# Designing a minibinder against a Bacillales ABM domain protein

A site that mixes oily and polar side chains poses a double problem: a binder must cover the hydrophobic surface without stranding nearby charges and hydrogen-bonding groups. The target here, an ABM domain-containing protein from Bacillales, presented tryptophans and methionines alongside histidines and glutamates, on helices and a neighbouring strand.

Target sequence: MSETNFAIALYRPNPGKENELRAIVKEHEPALRQEGLITEHPLTRLEGADGTIIEMFEWKSAEAMHQAHKSPVIWPIWERMMAVAEMANLASLQEANQPFPNFKRLEL

Starting binder, 89 residues: MSEELRRKVEELKEKILETLKESGVFSEEEVEEVEKLIDEVVEKYVKKGKSRSFILMFLYFMLSDAKVFVAAGNPEYLIELLRQFRDRQ

The binder faced this site mainly with helix 3, assisted by helix 4 and loops. Every structure and effect described here was computed, not measured. Each design changed the best binder so far, called the template, and was compared with it.

## 1. M57Y

M57Y replaced a helix 3 methionine that lay against target W75, W78, M82 and M87. The predicted consequence was weaker binding. Tyrosine lost target W78, and binder S53 and F61 also lost packing, suggesting that the rigid ring fitted less well than a flexible chain.

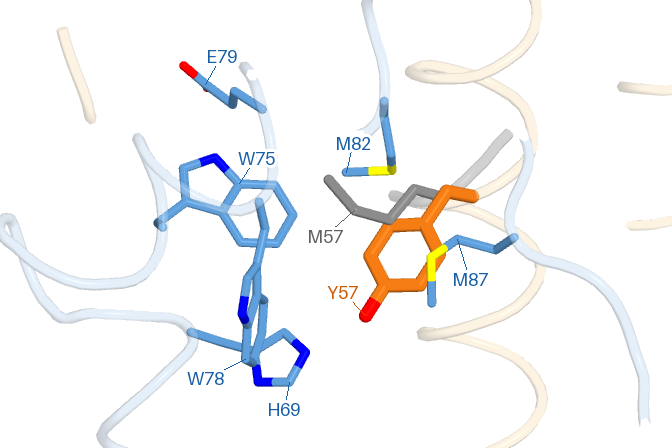
M57Y near target H69, W75, W78, E79, M82 and M87, with the old side chain gray, the new one orange and target residues blue. Dashes in these pictures mark polar contacts in a single prediction; the description keeps to bonds found in a majority of the models.

## 2. K50Y

K50Y replaced a loop lysine that formed a salt bridge with target E79. With this change, the binder was expected to bind worse. Tyrosine still touched E79 but offered no positive charge, a likely cost. Nearby, binder R52 lost its salt bridge to target E86, and binder S53 lost contact with target M82 and A85.

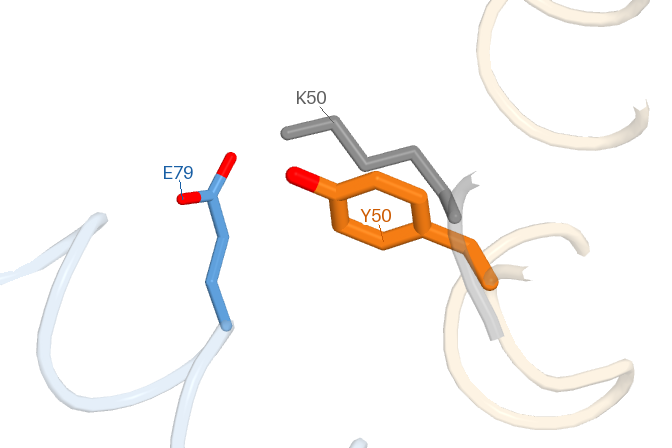
K50Y beside target E79.

## 3. V68D

V68D altered a helix 3 valine that only grazed target H66. The variant was a better predicted binder and became the template. Aspartate packed against H66 and hydrogen-bonded to it, apparently outweighing contacts that binder F85 and R88 lost around target H69 and W75.

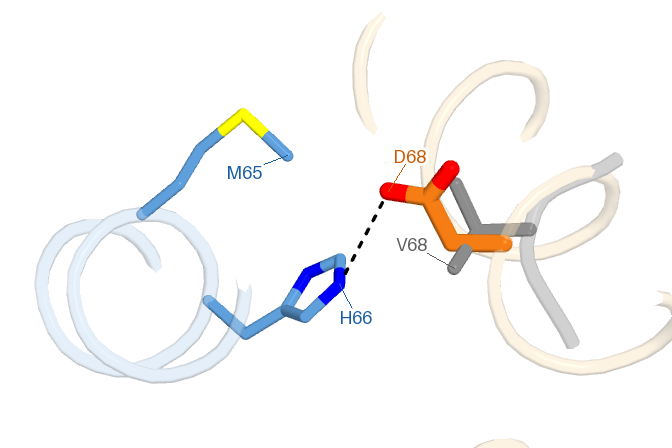
V68D beside target M65 and H66.

## 4. E30Q

E30Q changed a helix 2 glutamate with no lasting target contact. Once it was introduced, modelled binding was about the same, and the template was kept. Glutamine also made no lasting contact, which probably explained the indifference.

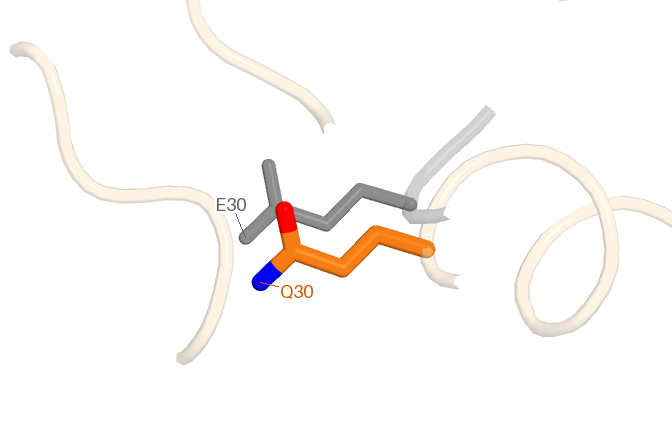
E30Q, with no target residue near enough to draw.

## 5. K50R

K50R exchanged the loop lysine paired with target E79 for another positive residue. The computed effect was poorer binding, so lysine stayed. Arginine preserved the salt bridge and added packing against E79, leaving the decline unexplained by the contacts.

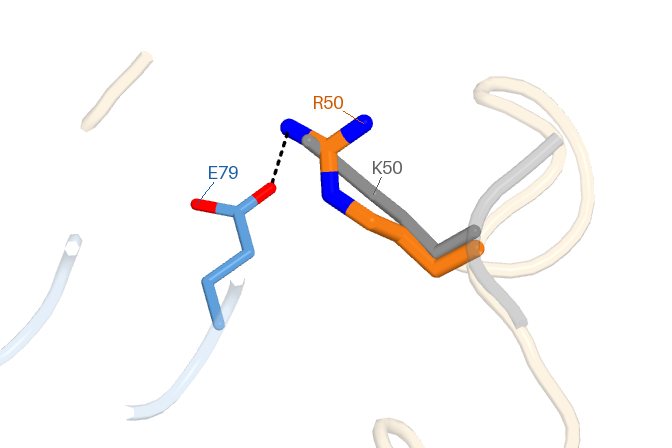
K50R beside target E79.

## 6. D68V and F85L

D68V removed the aspartate bonded to target H66, while F85L replaced a helix 4 ring resting on target W75. With both changes, the binder was predicted to bind worse. Valine touched target A62 and M65 instead, and leucine still met W75. Given design 3, losing the hydrogen bond probably contributed, although the leucine's share was unknown.

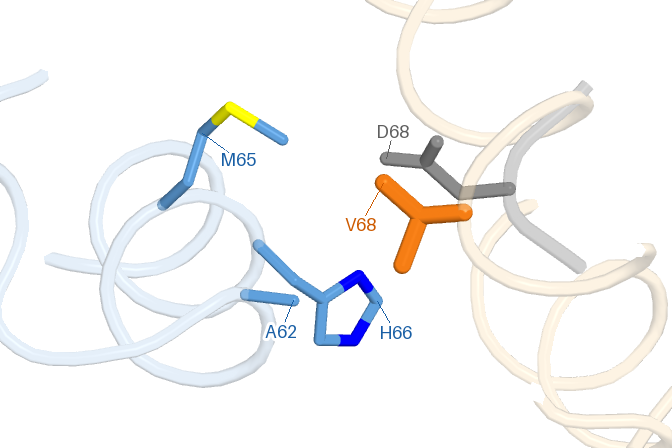
D68V among target A62, M65 and H66.

## 7. M57R and L81F

M57R replaced the methionine nestled among target W75, W78, M82 and M87, and L81F replaced a helix 4 leucine touching target K70. This variant was a far worse predicted binder than the template and could not be placed reliably on the target. Burying a charge among hydrophobic groups was a plausible cause, but the changes were not tested separately.

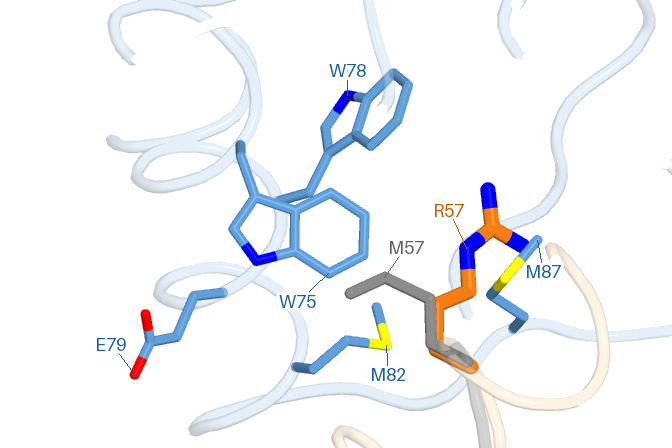
M57R laid onto the earlier design's pose, with target W75, W78, E79, M82 and M87.

## 8. S53M

S53M enlarged a helix 3 serine that touched target M82 and E86 and hydrogen-bonded to the backbone of target A85. Once it was introduced, predicted binding became far weaker, and no dependable arrangement of the complex emerged. Methionine lacked the hydroxyl and may have been too large to sit against the strand.

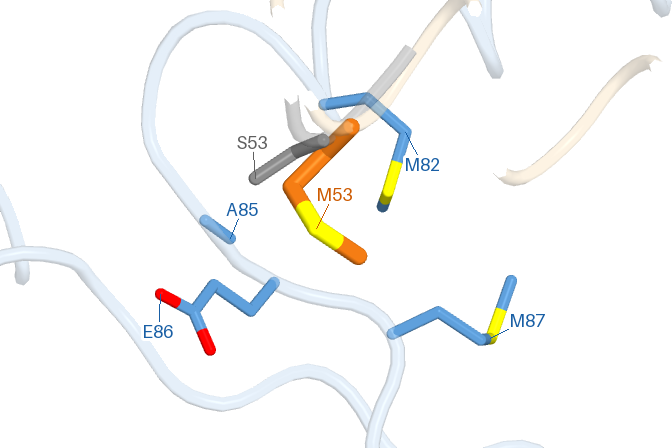
S53M near target M82, A85, E86 and M87.

## 9. F54D and F85V

F54D removed a helix 3 ring lying on target W75, E79 and M82, while F85V removed the helix 4 ring touching W75. The computed consequence was a large loss of binding, with the binder's position left uncertain. Reduced hydrophobic cover or repulsion between aspartate and E79 could have been responsible, and neither change could be singled out.

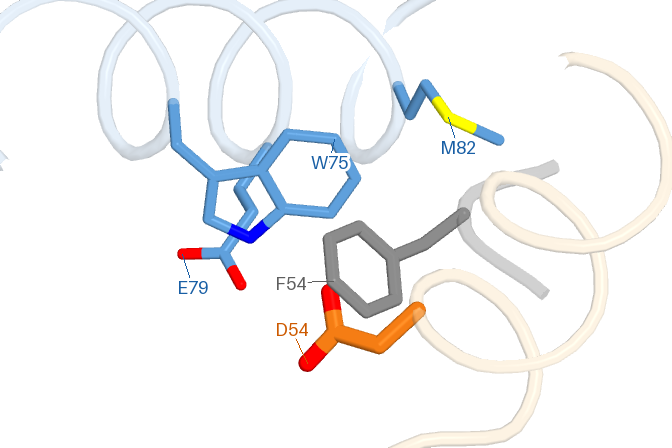
F54D near target W75, E79 and M82.

## 10. F54L

F54L put leucine in place of the same ring on target W75, E79 and M82. With this change, the binder was expected to bind better, and it became the template. Leucine kept E79 and M82 but left W75, which binder R88 now touched. A smaller hydrophobic side chain apparently suited this position.

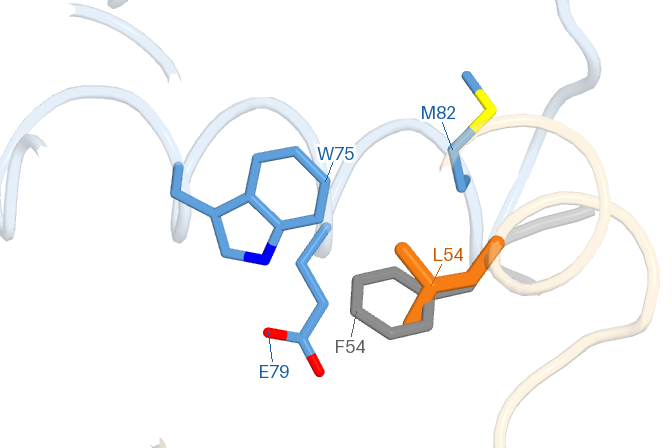
F54L near target W75, E79 and M82.

## 11. Q84D

Q84D replaced a helix 4 glutamine that leaned on target K70. The variant was a better modelled binder, and the change was carried forward. Aspartate scarcely reached K70, so direct contact did not explain the gain, although longer-range attraction to the lysine was possible.

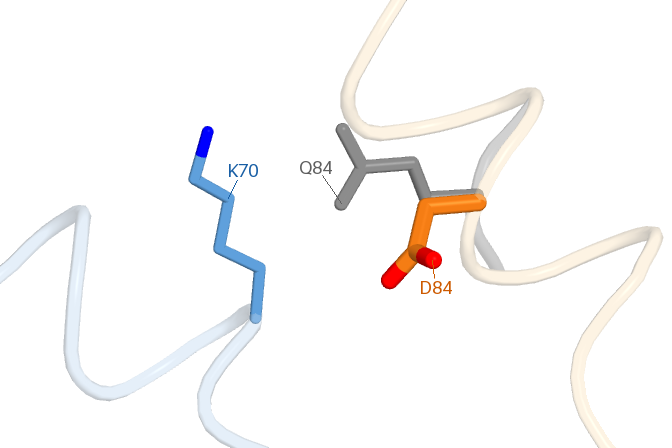
Q84D beside target K70.

## 12. D65Q

D65Q altered a helix 3 aspartate hydrogen-bonded to target H69. Once it was introduced, predicted binding weakened. Glutamine bonded to and packed against target H66 instead, while binder F61 lost contact with target W75, W78 and M87. The longer side chain may have shifted the helix.

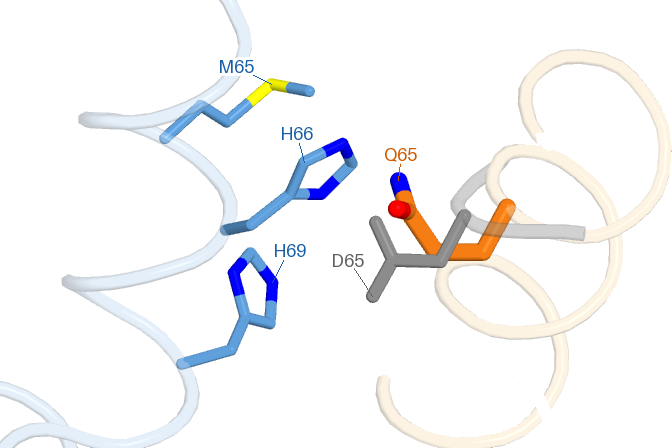
D65Q among target M65, H66 and H69.

## 13. R52N

R52N replaced a helix 3 arginine that by now only brushed target E86. Computed binding held roughly steady, and the change was not adopted. Asparagine made no persistent contact, suggesting that the arginine had contributed little in this template.

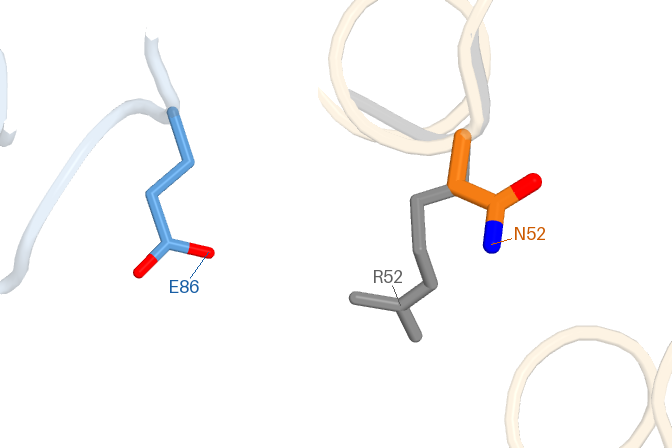
R52N near target E86.

## 14. S53V

S53V replaced the serine that touched target M82 and E86 and bonded to the backbone of target A85. With valine there, the binder was predicted to bind far worse, and no trustworthy placement was found. Since both valine and methionine fared badly, the position probably needed serine's hydroxyl, its small size, or both.

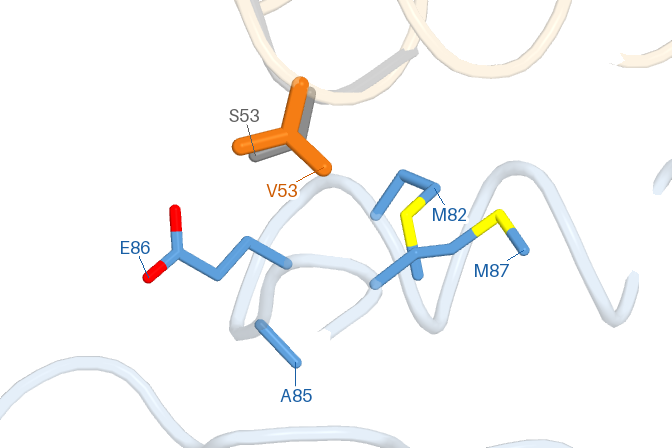
S53V laid onto the earlier design's pose, with target M82, A85, E86 and M87.

## 15. F69Y

F69Y added a hydroxyl to a helix 3 ring resting against target H66. The variant was predicted to be about as good a binder as the template, which was retained. Tyrosine made the same contact, so the hydroxyl seemed neither useful nor obstructive.

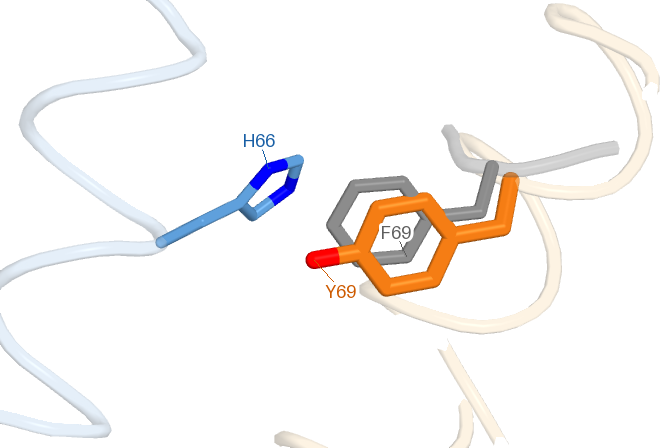
F69Y beside target H66.

## 16. F61N and Y77A

F61N replaced a helix 3 ring contacting target H69, W75, W78 and M87, and Y77A trimmed a helix 4 tyrosine that skimmed target H66, Q67 and K70. Once both were introduced, modelled binding tightened, and the pair entered the template. Asparagine kept only H69, alanine had no stable contact, and binder L54 lost target M82. These losses did not explain the improvement, and neither change could be credited alone.

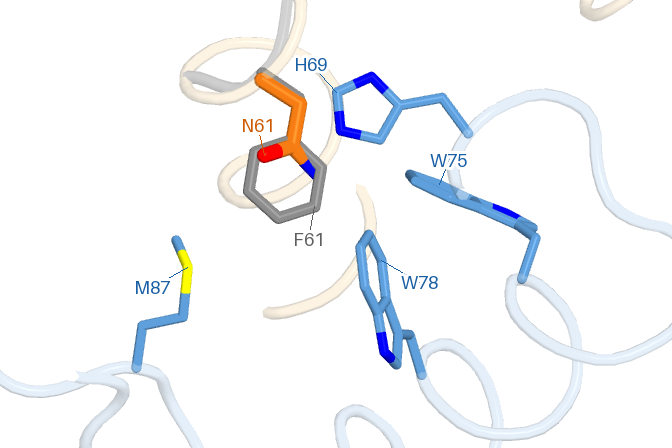
F61N near target H69, W75, W78 and M87.

## 17. F69S

F69S removed the helix 3 ring lying against target H66. The predicted consequence was much poorer binding. Serine made no lasting contact, and binder M57 and Y60 lost target M87, although binder R52 regained its salt bridge to target E86. Since tyrosine had been tolerated, a ring here probably helped to seat the helix.

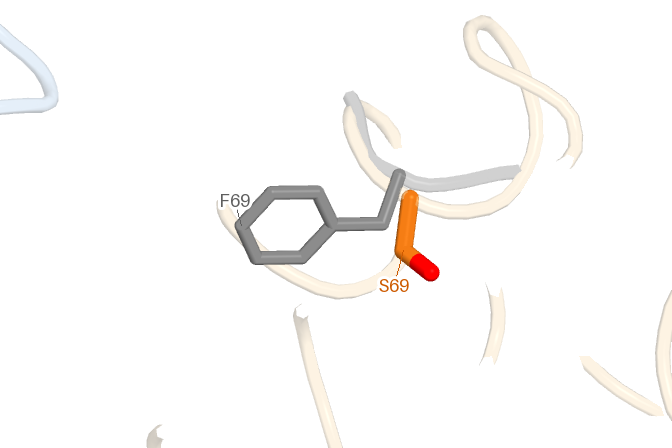
F69S with the old binder laid onto the new pose and no target residue near enough to draw.

## 18. F58N

F58N replaced a helix 3 phenylalanine in only faint contact with target W75. With this change, the binder was expected to bind far worse. Asparagine packed against W75 and binder L54 regained target M82, but binder Y60 lost target M87 and binder R88 lost its bond to the backbone of target H69. The ring may have supported the binder's own fold, though the contacts did not establish this.

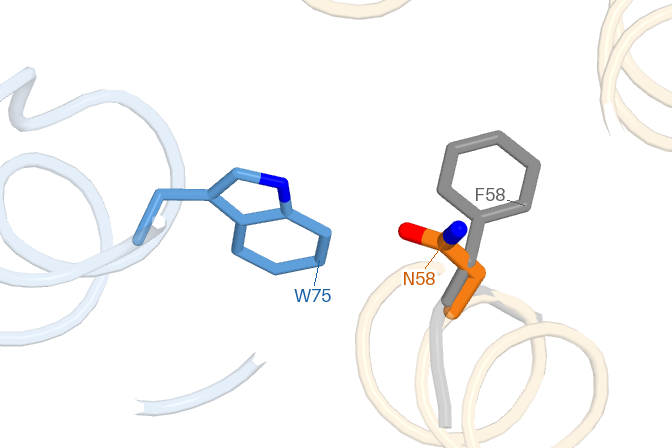
F58N beside target W75.

## What the target favored

The best binder overall was design 16, which carried F54L, F61N, V68D, Y77A and Q84D. It was predicted to bind far better than the starting design, with a confidently modelled interface.

Final sequence: MSEELRRKVEELKEKILETLKESGVFSEEEVEEVEKLIDEVVEKYVKKGKSRSLILMFLYNMLSDAKDFVAAGNPEALIELLRDFRDRQ

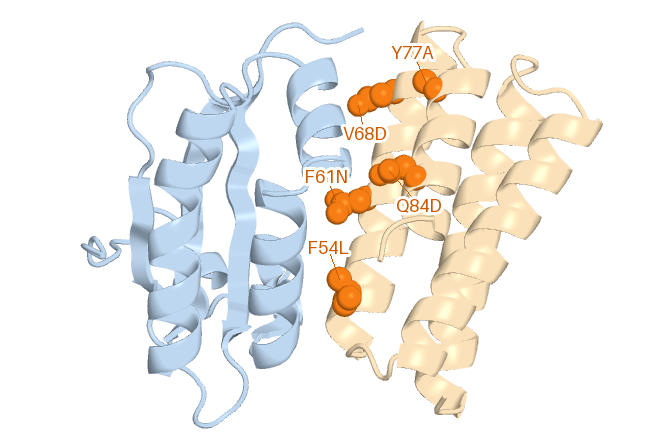
The final complex, with the target pale blue, the binder pale orange and side chains that differ from the start as orange spheres.

The predictions favored a hydrophobic centre, with flexible binder M57 among target W75, W78, M82 and M87, and leucine rather than phenylalanine at binder position 54. On one flank, they favored binder K50 paired with target E79, and the small binder S53 bonded to the backbone of target A85. On the other, target H66 and H69 were best met by aspartates at binder positions 65 and 68, with an aromatic ring at 69. Binder Y60, L81 and F85 added packing, while binder S51 and R88 bonded to the target backbone. Aspartate was also preferred at binder position 84, as was asparagine at 61 together with alanine at 77.

The predictions argued against larger, nonpolar residues at binder position 53, tyrosine at 57, tyrosine or arginine at 50, glutamine at 65, and small polar replacements for the rings at 58 and 69. Charges at 54 and 57 also looked unfavorable, although each was tested only alongside another change.